The target is TCELL_0077, a UPF0201 protein from the archaeal family Desulfurococcaceae. Its binding site combines loops with parts of helices and strands, and presents both charged and hydrophobic side chains to a 78-residue minibinder.

Target sequence: MPRVTVEAEVRPTESVEKVKRAVQNFFAGDLLVLEVREGWFIVRGVSDSIESLRALRDRARAEGIEPALRSYLVKNRRGNTTSLMLHKQAAYVGRISLIDTPKESPLGPITITIEGDDLDQSIDYLTSS

Starting binder: SNLKITEEVIETGEIVIALFISDIKAGVKNPFKYWPVDEKVFAILLEEVVDKLSIEDVNTLISGLSNEKILEVLKRRR

Here is the predicted structure of the unmutated complex.
Amino acid sequence: MPRVTVEAEVRPTESVEKVKRAVQNFFAGDLLVLEVREGWFIVRGVSDSIESLRALRDRARAEGIEPALRSYLVKNRRGNTTSLMLHKQAAYVGRISLIDTPKESPLGPITITIEGDDLDQSIDYLTSS
Amino acid sequence: SNLKITEEVIETGEIVIALFISDIKAGVKNPFKYWPVDEKVFAILLEEVVDKLSIEDVNTLISGLSNEKILEVLKRRR
């Protein structure tokens, strides 16, 4: 069974509820809000089902980017783990923008980590047509 | 509870203000619809830095924002 972990910073200028909404556009599951330091939070979610990312799969199909997403996930693969970073502003409006460095998202990215023995099946799920 | 205004928080606010100015120049109406930014915090931080903004940037922000408190801060600067 895969482990899906999602994480995003909430900068002092950001609304926790709006950052949660950005994450929930692509992740189905309970979210915890953790204060990292004064005025800075992290939104974090964990799921044992790749279906928690169904909205990501559906949006990838709608935008026609399944091959790009597959290449991205394969490129980031390390053992039984892969990850993706989403531009947070794009995610907030329901769009997929895959980024390679955290700085490309001015207020930090949404990071999704997928881990498990069945990683190929998880990648196939997310990138199927 | 209350936002502690540190140099780091101010710098973060300046980044957001610059992003909003860029969006408005690109034709985005009301950037608050498209960024997970807190309007109340934005207004607080704007008041801290508004005197450092150019008149051009102030006018840009006025043209793209509709929040009454934010507009009051910007219009006092003009």

All structures and binding outcomes here are computed predictions, not laboratory measurements. Each variant makes one replacement in the baseline, the best binder so far.

Q: Would the I15K variant bind the target more weakly than the baseline, or more strongly?

A: More strongly, the prediction says. In the binder's first helix, I15 makes no lasting contact with the target. Lysine reaches target P106, resting against it and hydrogen bonding to its backbone. That gain plausibly outweighs having a positive charge near target R11. I15K is carried forward.

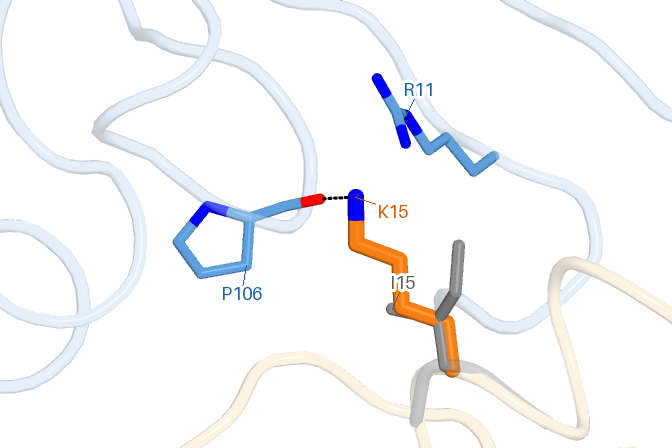
I15K beside target R11 and P106, with the old side chain gray, the new one orange and target residues blue. Here and below, any dashes link polar atoms that lie close in one sampled model; only those that persist from model to model count as bonds in the text.

Q: Does P36D make the binder less effective at binding?

A: Yes, it is predicted to be far less effective. This binder loop proline nestles against target K18, V19, K88 and Y92 and shares a backbone hydrogen bond with target S15. With aspartate, no reliable bound arrangement emerges. The site probably needs the rigid, nonpolar ring, and P36 stays.

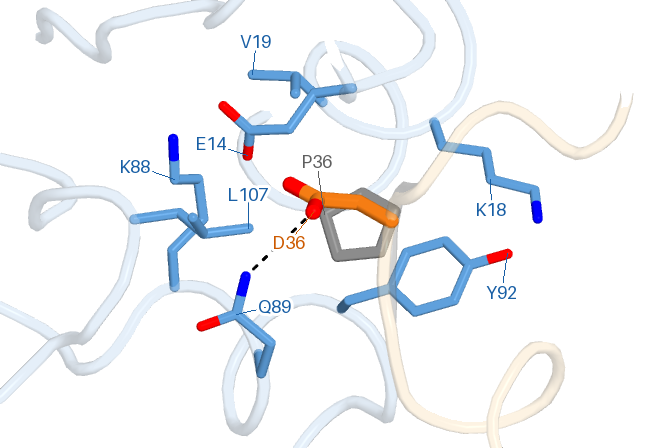
P36D among target residues including K18, V19, K88 and Y92.

Q: Is S66E affinity-enhancing, affinity-reducing or affinity-neutral?

A: Affinity-enhancing, as modelled. Neither serine nor glutamate at this binder loop position touches the target consistently, so the contacts do not explain the gain. S66E joins the baseline.

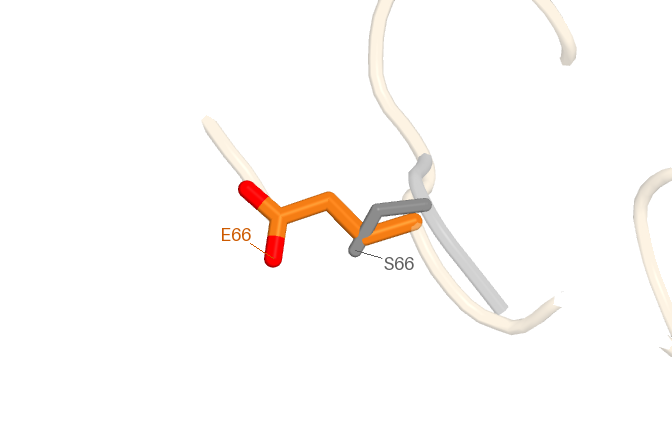
S66E, with no target residue near enough to show.

Q: Would V37L weaken binding or strengthen it?

A: It is expected to weaken it greatly. Binder loop residue V37 hydrogen bonds to target K18 through its backbone. Leucine keeps that bond and adds contact with target T13 and E14, while binder T12 parts from target W40. The extra bulk may shift how the binder sits, so valine stays.

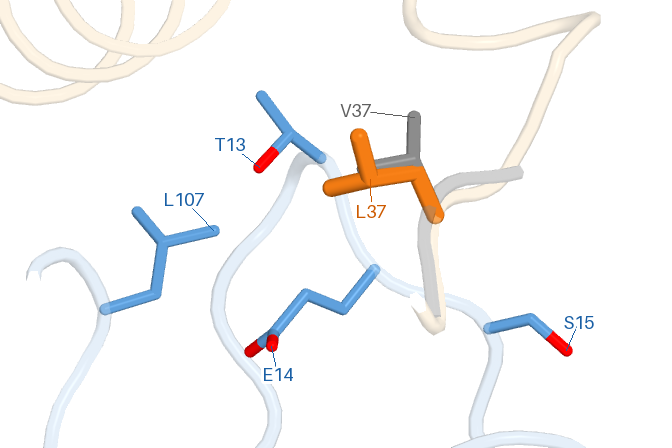
V37L with target T13, E14, S15 and L107.

Q: Does D38H leave the binder less effective?

A: Yes, far less, by prediction. Both residues in this binder loop touch target S15 and share a backbone hydrogen bond with target T13. Histidine also meets target E14, but binder T12 again loses target W40. A small or negative side chain may fit better here, and D38 remains.

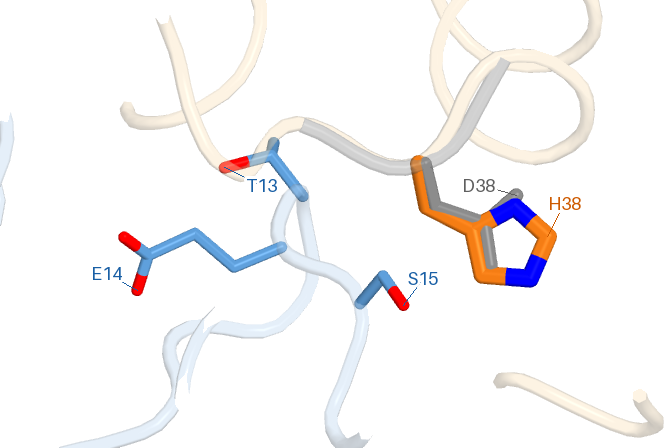
D38H with target T13, E14 and S15.

Q: Does E8D enhance affinity, reduce it or leave it unchanged?

A: It reduces computed affinity. On the binder's first helix, E8 forms a salt bridge with target R37 and lies against target W40. Aspartate keeps the bridge but loses the tryptophan contact, presumably because it is one carbon shorter. The baseline keeps E8.

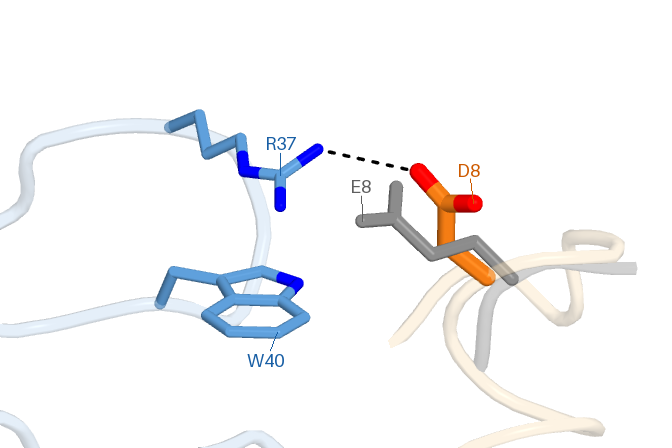
E8D with target R37 and W40.

Q: Would the K15I variant bind more weakly or more strongly?

A: Far more weakly, in the model. Restoring the original isoleucine removes both the hydrogen bond and the packing with target P106, and binder W35 loses touch with that proline too. Relief from the like charge of target R11 apparently cannot compensate. K15 stays.

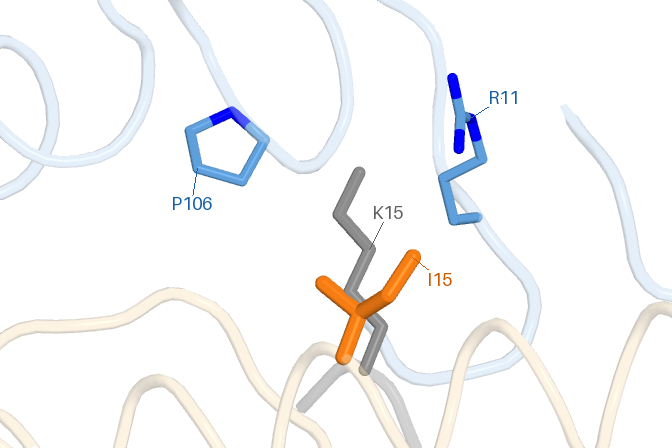
K15I with target R11 and P106.

Q: Does E8F render the binder less effective?

A: Yes, predicted binding falls sharply. Phenylalanine lies against target P12, R37 and W40, but cannot form glutamate's salt bridge with R37. Aromatic packing seems a poor substitute for that charge pair, and the replacement is dropped.

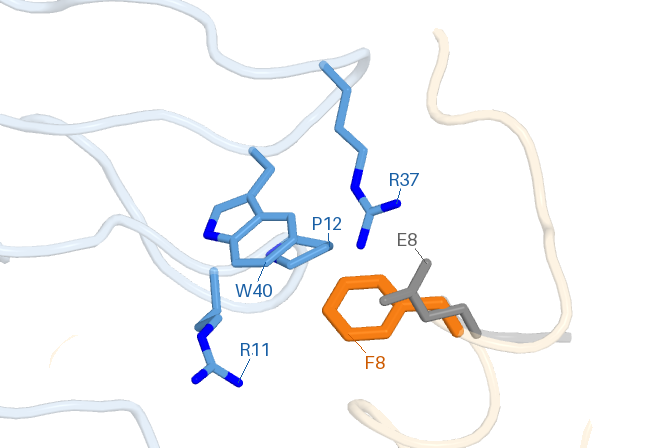
E8F with target R11, P12, R37 and W40.

Q: How should E8Q be classed: affinity-enhancing, affinity-reducing or affinity-neutral?

A: Strongly affinity-reducing, as computed. Glutamine is about the size of glutamate and still touches target W40, but the salt bridge to target R37 is gone. With no other contact changing, this points to the negative charge itself. E8 is retained.

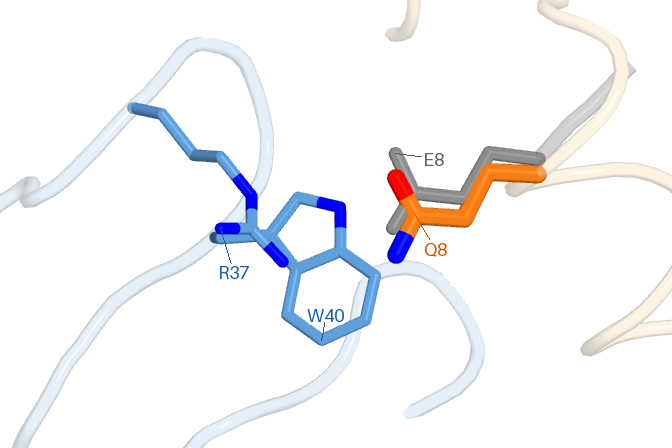
E8Q with target R37 and W40.

Q: Would E8K make binding weaker or stronger?

A: Much weaker, the model suggests. Lysine holds neither target R37 nor W40 and finds no other steady partner. Its positive charge is probably repelled by the arginine that glutamate attracts. The baseline is unchanged.

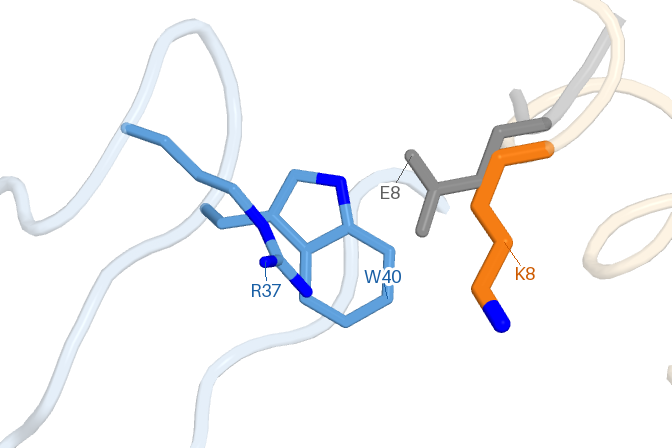
E8K with target R37 and W40.

Q: Does T12R make the binder less effective?

A: No, it is predicted to be about equally effective. At this position in the binder's first helix, arginine touches target W40 as threonine does, but puts a like charge near target R11. Binder K15 lets go of target P106, while binder D38 gains contact with target E14. The contacts do not clearly explain the even result, and T12R is not adopted.

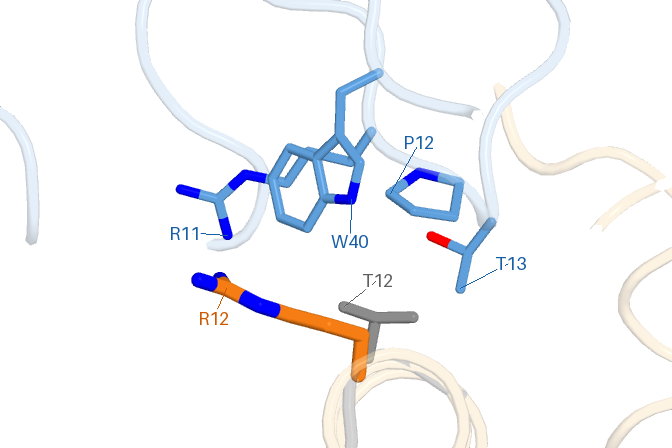
T12R with target R11, P12, T13 and W40.

Q: Is T12E enhancing, reducing or neutral for affinity?

A: Enhancing, by prediction. Glutamate preserves threonine's contact with target W40 and adds a salt bridge to target R11, with no contacts lost elsewhere. The new charge pair is the likely reason for the gain. T12E enters the baseline.

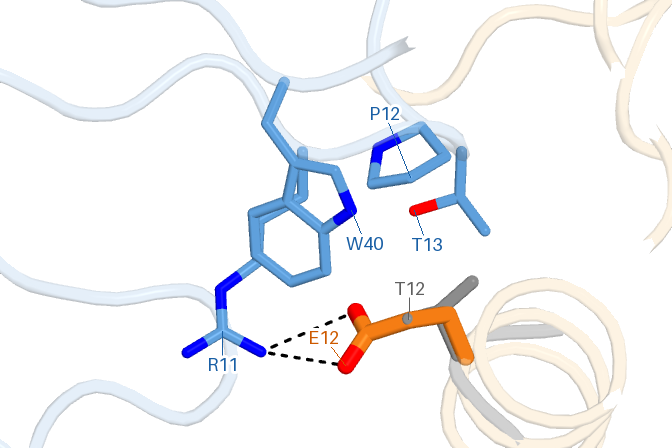
T12E with target R11, P12, T13 and W40.

Q: Would the V37W variant bind more weakly than the baseline, or more strongly?

A: Far more weakly, as modelled. Tryptophan keeps the backbone hydrogen bond to target K18 and adds contact with target E14 and L107. Binder E8 and E12 gain contacts with target R11, but both leave target W40. As with leucine, a larger residue seems to unsettle the first helix's fit. V37 stays.

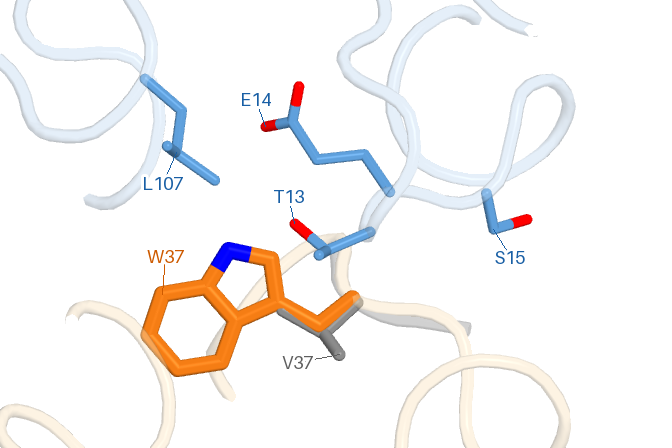
V37W with target T13, E14, S15 and L107.

Q: Does P36K leave the binder less effective?

A: Yes, far less in the prediction. Proline's snug fit against target K18, V19, K88 and Y92 gives way to a complex that cannot be modelled with confidence. Both charges have now failed here, which suggests that proline's shape and nonpolar character matter. P36 is kept.

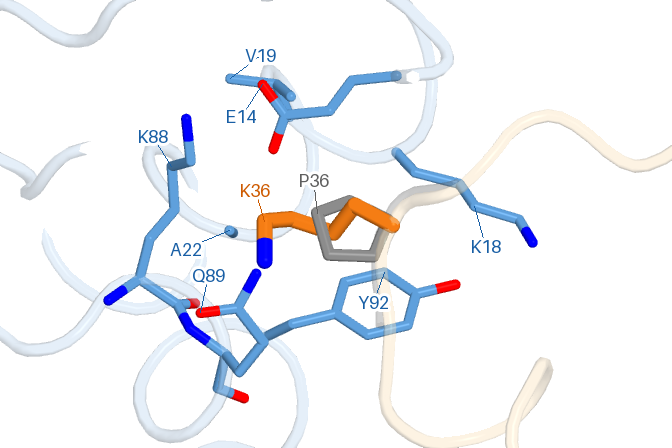
P36K among target residues including K18, V19, K88 and Y92.

Q: Where does W35F fall: affinity-enhancing, affinity-reducing or affinity-neutral?

A: Roughly affinity-neutral, as computed. Binder loop residue W35 touches target Q89, P106 and L107, whereas phenylalanine reaches only Q89. Binder Y34 also loses its backbone hydrogen bond to target Q89. These contacts appear dispensable here, but with nothing gained, W35 remains.

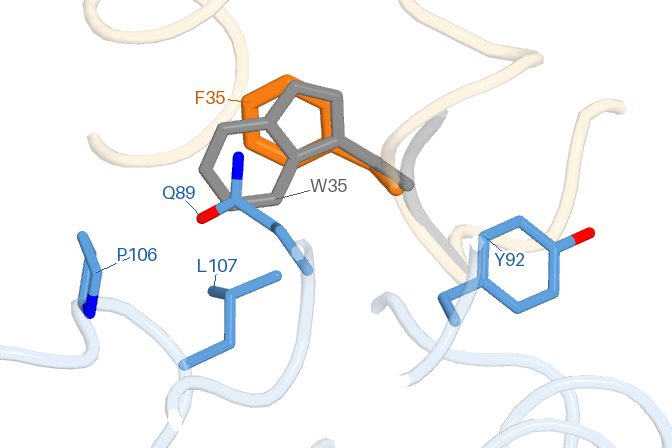
W35F with target Q89, Y92, P106 and L107.

Q: Would K4M weaken binding or strengthen it?

A: Probably neither, as the predictions are roughly equal. Lysine and methionine in this binder loop both rest against target E38, suggesting that lysine's charge contributes little. K4 stays.

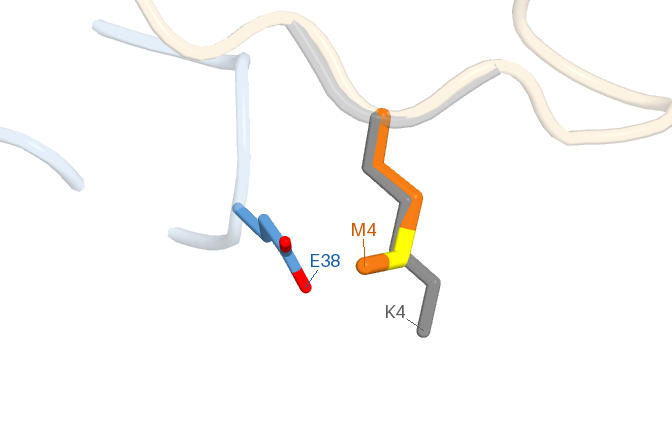
K4M with target E38.

The best design overall carries I15K, S66E and T12E. It is predicted to bind far better than the starting binder, and its interface is modelled with confidence.

Final binder: SNLKITEEVIEEGEKVIALFISDIKAGVKNPFKYWPVDEKVFAILLEEVVDKLSIEDVNTLISGLENEKILEVLKRRR

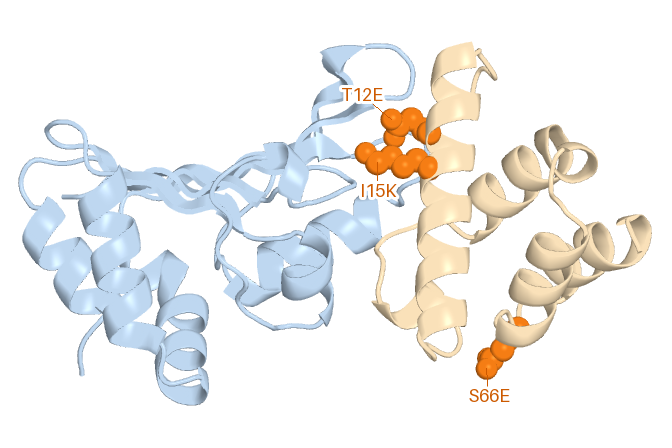
The final complex, with the target pale blue, the binder pale orange and the side chains from T12E, I15K and S66E as orange spheres.

The predictions favor a binder that holds this target with a helix and a loop. On the helix, they favor glutamates at binder positions 8 and 12, which pair with target R37 and R11 respectively and both touch target W40. Position 8 appears to need both charge and reach, so shorter, neutral or positive side chains are best avoided there. Lysine is preferred to isoleucine at binder position 15, where it reaches the backbone of target P106.

In the binder loop, the predictions favor P36, a compact V37 and D38, whose backbones hydrogen bond to target S15, K18 and T13. They disfavor a charge at 36, larger side chains at 37 and histidine at 38. Binder position 35 tolerates phenylalanine and position 4 tolerates methionine, while glutamate is favored at 66 for reasons the interface does not reveal.